Mutating a nanobody against a Verrucomicrobiota 3D domain-containing protein

The target is a 3D domain-containing protein from Verrucomicrobiota, or possibly one domain of it. Its site is a patch of strands and loops, with a largely hydrophobic surface bordered by polar side chains. The binder is a 116-residue nanobody, numbered sequentially along its chain. All structures, and all verdicts on whether binding rises, falls or holds, are computed rather than measured.

Target sequence: MKLRVARLVTCATLSILFVGCAGRSLPEYEDPLPRSQFMVVRTTAYTHTESDHRPYRNSSAAGTTLDSGPVRSAAADWARWPAGTIFLILATGRLYQVDDYGWALSGRNTIDLYCPSSAEMNDWGVRRVTIQILKWGDPWKSYRILRPRREYAHVRRMLDEIHNFY

Starting nanobody: QVQLVESGGGLVRTGGSLRLSCAASGSDSEDLLYKWYRQAPGLQREWIATIDPLNSVVYASSVEGRFTGSRENEETVYLYLNNLEPEDTAVYYCEVVDLDTLKSYWGQGTQVTVSS

Here is the predicted structure of the unmutated complex.
Amino acid sequence: MKLRVARLVTCATLSILFVGCAGRSLPEYEDPLPRSQFMVVRTTAYTHTESDHRPYRNSSAAGTTLDSGPVRSAAADWARWPAGTIFLILATGRLYQVDDYGWALSGRNTIDLYCPSSAEMNDWGVRRVTIQILKWGDPWKSYRILRPRREYAHVRRMLDEIHNFY
Amino acid sequence: QVQLVESGGGLVRTGGSLRLSCAASGSDSEDLLYKWYRQAPGLQREWIATIDPLNSVVYASSVEGRFTGSRENEETVYLYLNNLEPEDTAVYYCEVVDLDTLKSYWGQGTQVTVSS
Repeated sequence: MKLRVARLVTCATLSILFVGCAGRSLPEYEDPLPRSQFMVVRTTAYTHTESDHRPYRNSSAAGTTLDSGPVRSAAADWARWPAGTIFLILATGRLYQVDDYGWALSGRNTIDLYCPSSAEMNDWGVRRVTIQILKWGDPWKSYRILRPRREYAHVRRMLDEIHNFY
Repeated sequence: QVQLVESGGGLVRTGGSLRLSCAASGSDSEDLLYKWYRQAPGLQREWIATIDPLNSVVYASSVEGRFTGSRENEETVYLYLNNLEPEDTAVYYCEVVDLDTLKSYWGQGTQVTVSS
């Protein structure tokens, strides 16, 4: 974050990183789904080689390794599904733990599902599925993990929502 | 160390029924989730049912309406196989997932054979 042109960026914030593209707007906000054991959610898929996850290549945001074991990684808005949330996709019987987040997921009712290969990812596409929540994550543990990254707008939105929801 | 034993397989005629059992031992967790799979020779393992810690059961579409899962207790689940067809012939496996550790354990399987 260079400020040598800071005087020309009069509408911009200092500093911050902006990173991630300070000019990039957050996704359109969706009203949260009611908390329920069963939810119909929009899902997408990702794999460890996608550019959206390159900064986290070997670790999720919760500090776990991206994993295709018996419980796979998933990314979501942590105000809606706190880190550590475990869910089942009813159509496939697959188990997931929310252990990551991302810009495109902030303020959205979308869960991004880890797939171990590009072929599985492309086959999944975008679809709505029924999930069963088996265990809710801790929103205040999620808050603690997010707080050091509050310079990012998508993280601030999640932090604000955790305060409002919990 | 969790140990899993499946039992109840056998030979049955088309239209028959079997009850499979899956018994787990050695777990300290109360949050155990059980999954049933089957694998026919030369095919990939197929998920068929999940029994969660609260006794909710979810089925694959291939078996819904014919198979019924239930939990007797924290350490024992059943799978009732009804209206069996030759295509249901497979080794049936149980997996237990400890939702606290996110580790899973597998049994060695039980053979189900459905004759015409």

At the start, the binder's Leu33, Thr50, Val58 and Val97 cover a patch formed by the target's Leu88, Leu90, Leu95 and Leu134. Binder Asp31 and Asp100 form salt bridges with target Lys135. The starting design is the first running best.

Trial 1 combines S56E in CDR2 with L99Q in CDR3. Ser56 grazes the target's Phe38 and Gln132, while Leu99 lies lightly against its Ile86, Leu134 and Lys135. The variant is predicted to lower affinity sharply and is dropped. No reliable pose emerges. Polar groups may be unwelcome beside these mostly hydrophobic residues, but the mutations cannot be judged separately.

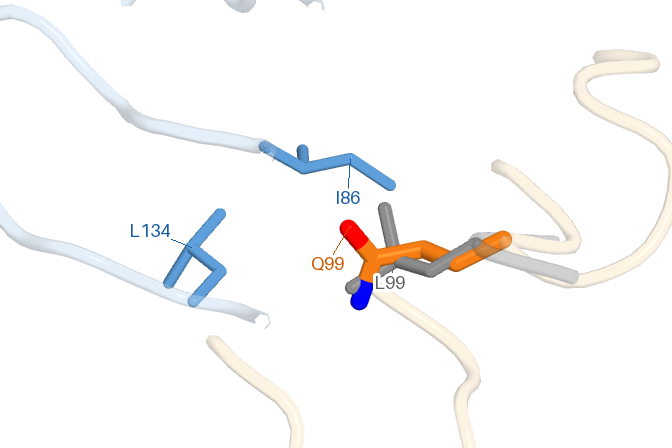
L99Q near Ile86 and Leu134, with the variant laid onto the earlier pose, the old side chain gray, the new one orange and target residues blue. Here and below, any dashes link polar atoms that lie close in one sampled model; the description keeps to bonds found in a majority of the models.

Trial 2 makes V97F and D100E in CDR3. Val97 rests on the target's Leu95, and Asp100 pairs with its Lys135. In this binder, the pair greatly reduces predicted binding and is discarded. The complex cannot be modelled with confidence. The ring may crowd Leu95, or the longer acid may fit poorly against Lys135.

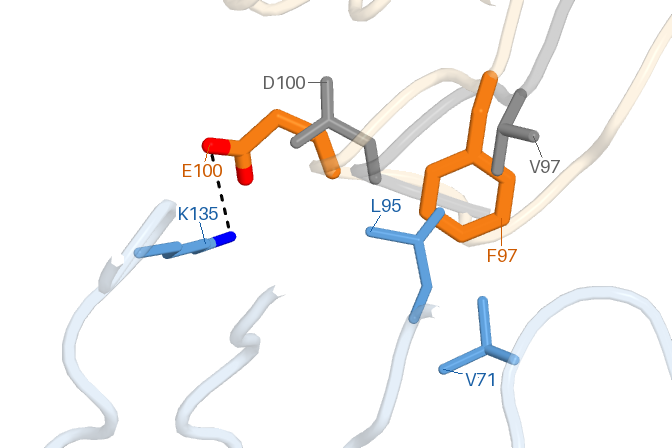
V97F and D100E with the target's Val71, Leu95 and Lys135.

Trial 3 tests S56Q alone, replacing the serine that skims the target's Phe38 and Gln132. The predicted affinity trails far behind that of the running best, which stays in place. With no dependable pose, there are no contacts to explain the loss.

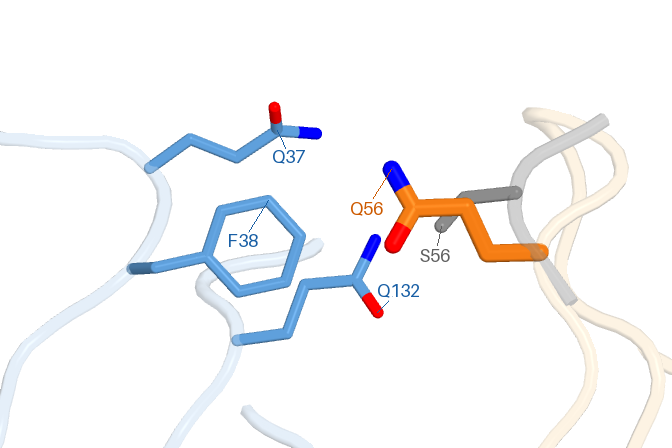
S56Q with the target's Gln37, Phe38 and Gln132.

Trial 4 joins L54K in CDR2 to S104G in CDR3. Leu54 has no lasting contact with the target, and Ser104 sits against the target's Pro70. This set is predicted to outperform the running best by a wide margin and takes its place. Lys54 also stays clear of the target, and Gly104 only brushes Pro70, so the contacts do not explain the gain. Removing an exposed leucine or freeing the CDR3 backbone might help, but neither mutation is tested alone.

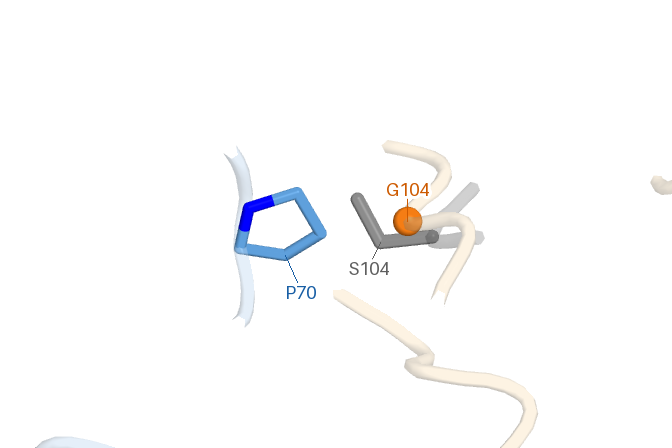
S104G beside the target's Pro70.

Trial 5 introduces V97N, where the valine now leans on the target's Pro70 as well as Leu95. As a variant of the running best, it is expected to be a much weaker binder and is set aside. Its placement on the target is uncertain. Asparagine is close to valine in size, so the likely cost is a polar amide between nonpolar neighbours.

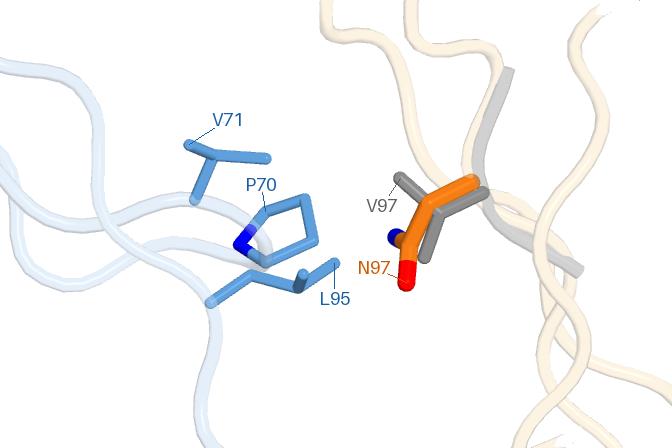
V97N with the target's Pro70, Val71 and Leu95.

Trial 6 makes L99F, replacing a leucine that now packs against the target's Leu134. The variant is classed as lowering predicted affinity and is not kept. Phe99 reaches Ile86 as well as Leu134, binder Asp52 gains contact with Leu134, and Ser56 hydrogen-bonds to target Gln132. However, Asp100 loses its salt bridge to Lys135. The ring probably shifts the loop, at a cost that the added contacts do not repay.

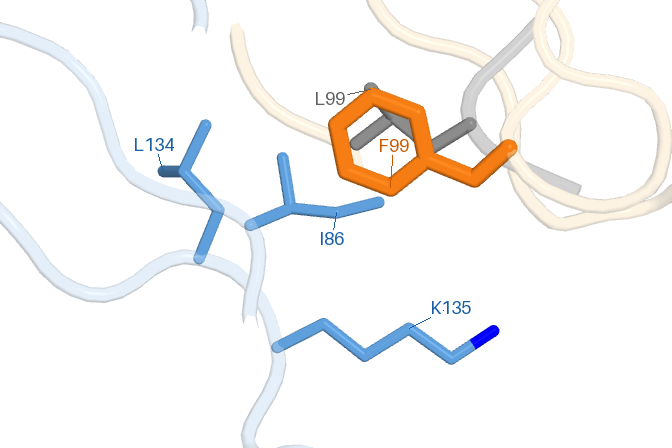
L99F with the target's Ile86, Leu134 and Lys135.

Trial 7 replaces the same leucine, still against target Leu134, through L99R. In this binder, the mutation strongly reduces computed binding, and Leu99 stays. Arg99 packs on Leu134 and hydrogen-bonds to its backbone, but Asp31 and Asp100 both lose their salt bridges to Lys135. As with phenylalanine, a larger side chain seems to disturb the pairing with that lysine, and a positive charge nearby may add to the damage.

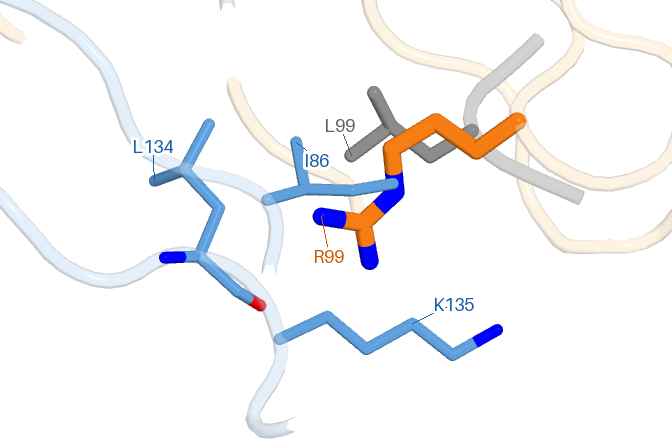
L99R with the target's Ile86, Leu134 and Lys135.

Trial 8 makes L33Y in CDR1, where Leu33 lies on the target's Leu95. The modelled affinity falls far short of that of the running best, and the mutation is dropped. No convincing pose is found. A bulky ring with a hydroxyl may not fit this close to the target's leucines.

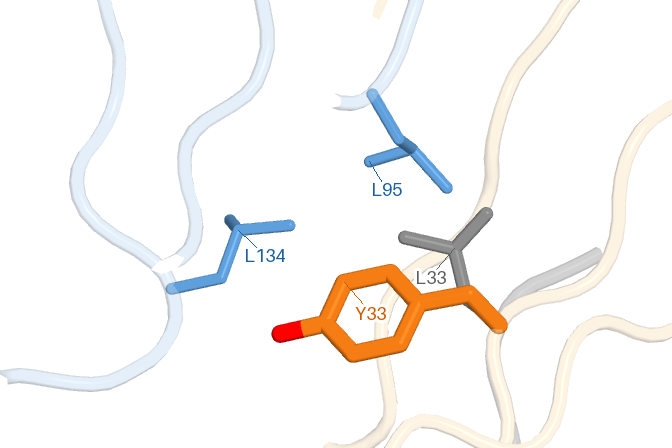
L33Y with the target's Leu95 and Leu134.

Trial 9 returns to S56Q, now in the design carrying L54K and S104G, where Ser56 just touches the target's Gln132. The mutation is predicted to outperform the running best and is carried forward. Gln56 extends to the target's Gln37, Phe38 and Gln132, though only lightly, which explains little of the gain. The same mutation fared far worse in trial 3, so its effect appears to depend on the background, perhaps on the nearby Lys54 or on a better-settled pose.

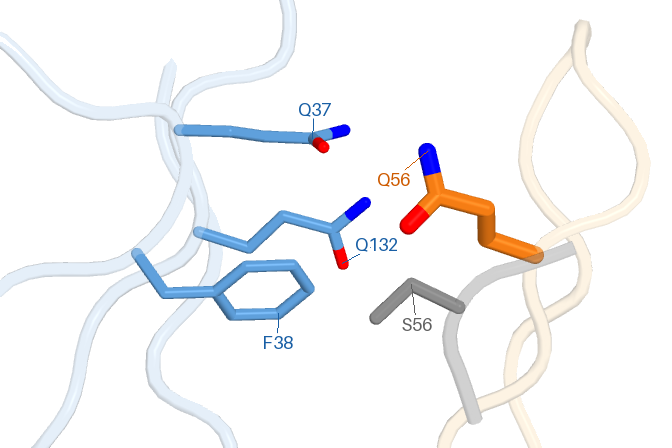
S56Q alongside the target's Gln37, Phe38 and Gln132.

Trial 10 pairs L99P with L102R in CDR3. Leu99 contacts the target's Leu134, and Leu102 its Val71 and Gln97. This variant is expected to be a far weaker binder and is discarded. It yields no trustworthy pose. Proline could distort the loop, and arginine puts a charge where a leucine met Val71, so either or both may be responsible.

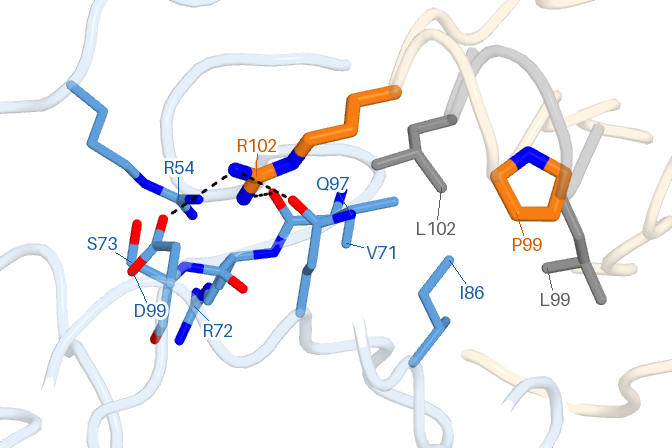
L102R and L99P with the target's Arg54, Val71, Arg72, Ser73, Ile86, Gln97 and Asp99.

Trial 11 combines L33F and G104P. Leu33 rests on the target's Leu95, and Gly104 brushes its Pro70. The variant is predicted to be strongly affinity-lowering and is not adopted. Phe33 spreads over Leu88, Leu95 and Leu134, and Pro104 packs against Pro70, but binder Val58 loses Leu88 and Val97 loses Pro70. The new side chains seem to displace existing packing. Crowding by a ring at position 33 would agree with trial 8, although the rigid proline may also contribute.

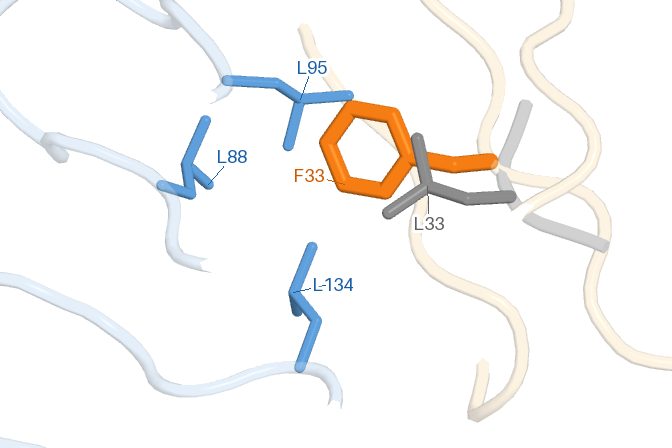
L33F with the target's Leu88, Leu95 and Leu134.

Trial 12 makes V58Y in CDR2, where the valine lies across the target's Leu88 and Leu90. In this binder, the mutation boosts predicted binding, and the variant becomes the running best. Tyr58 keeps both leucines, packs against Gln132 and hydrogen-bonds to it, while framework Trp47 gains contact with target Ala91. Tyrosine probably suits this border because its ring covers the hydrophobic surface and its hydroxyl can reach a polar partner.

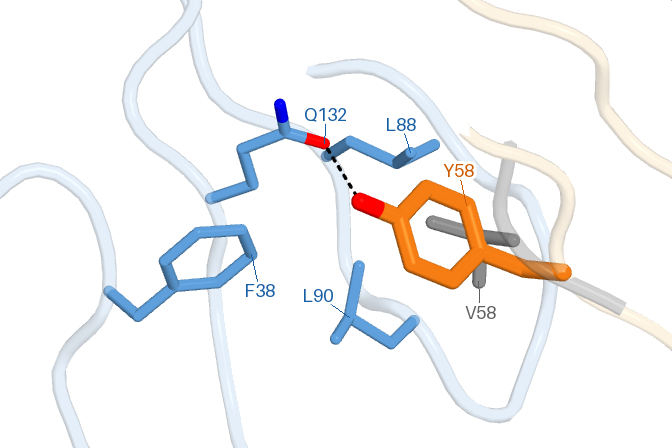
V58Y with the target's Phe38, Leu88, Leu90 and Gln132.

Trial 13 tests T101S in CDR3, at a threonine with no persistent target contact. The predicted affinity roughly equals that of the running best, so Thr101 is retained. Ser101 also stays off the target, which likely explains why losing a methyl group matters little.

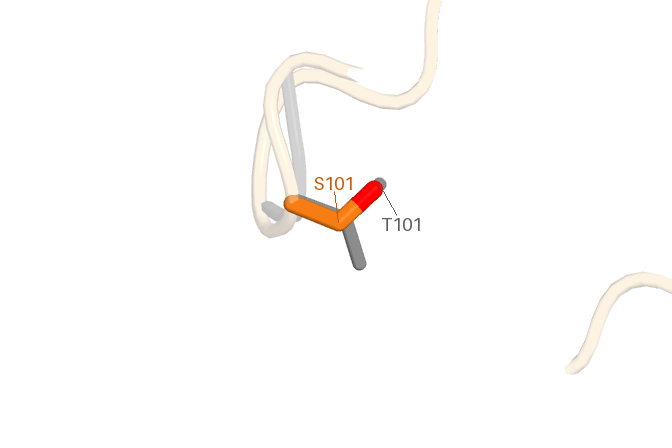
T101S, with no target residue close enough to be drawn.

Trial 14 makes L33V, shortening the side chain that lies on target Leu95. The mutation is predicted to about match the running best and is not carried forward. Val33 still reaches Leu95. Binder Thr50 gains a hydrogen bond to the backbone of target Gly93, while Leu102 loses contact with target Ile86, and these shifts may offset each other. The position seems to accept a smaller aliphatic side chain more readily than a ring.

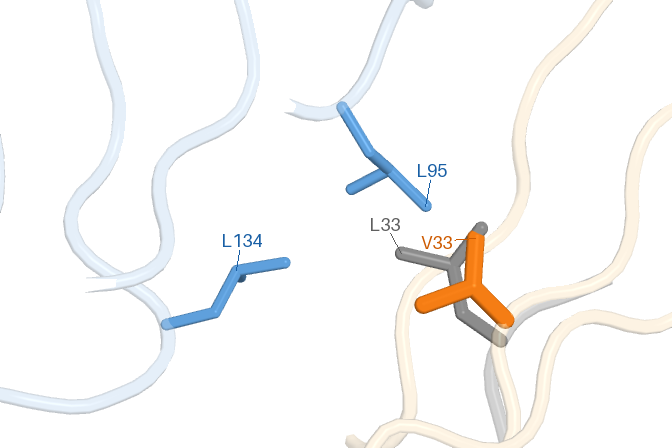
L33V with the target's Leu95 and Leu134.

Trial 15 combines L33V with K103E in CDR3. Leu33 sits on the target's Leu95, and Lys103 grazes its Pro70. The variant is expected to be a weaker binder than the running best and is dropped. Val33 keeps Leu95 and Glu103 still grazes Pro70, so the contacts offer no explanation. Because L33V alone is about neutral, the charge reversal is the likelier cause, at least alongside Val33.

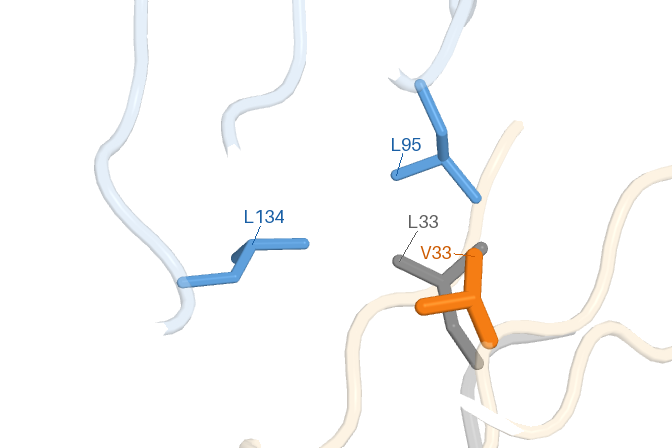
L33V beside the target's Leu95 and Leu134.

The best design overall is that of trial 12, carrying L54K, S56Q, V58Y and S104G. It is predicted to bind far better than the start, and its interface is modelled with confidence.

Final nanobody: QVQLVESGGGLVRTGGSLRLSCAASGSDSEDLLYKWYRQAPGLQREWIATIDPKNQVYYASSVEGRFTGSRENEETVYLYLNNLEPEDTAVYYCEVVDLDTLKGYWGQGTQVTVSS

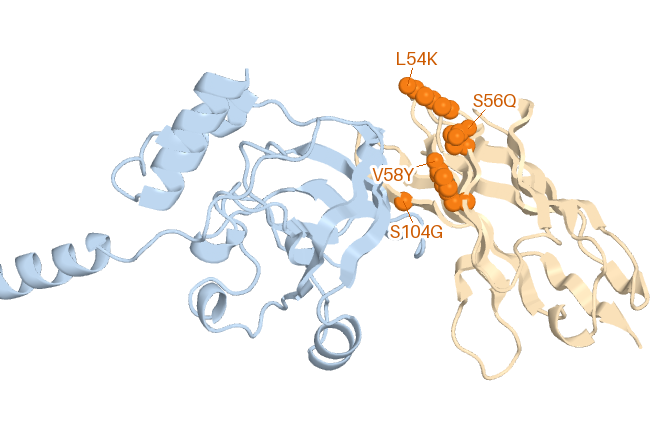
The whole final complex, with the target pale blue, the binder pale orange and the side chains that differ from the start as orange spheres.

On this target, the predictions favor modest aliphatic side chains over the hydrophobic surface: binder leucine or valine at position 33 and Val97 against target Leu95, Leu99 against Leu134, and Leu102 against Val71 and Ile86. Around these, they favor Tyr58 bridging Leu88, Leu90 and Gln132, with Asp31 and Asp100 paired to Lys135. The final model also keeps binder Thr50 on Leu88, Asp52 bonded to Gln132, Lys35 bonded to the Gly93 backbone, and Trp47 over Ala91, Thr92 and Gly93. Lys54 and Gly104 are favored as a pair, and Gln56 only in their company, while position 101 accepts threonine or serine.

The predictions argue against rings at binder position 33, a polar side chain at 97, bulk or positive charge at 99, and probably an acid at 103. Added contacts are favored when they leave the existing packing and the salt bridges to Lys135 intact.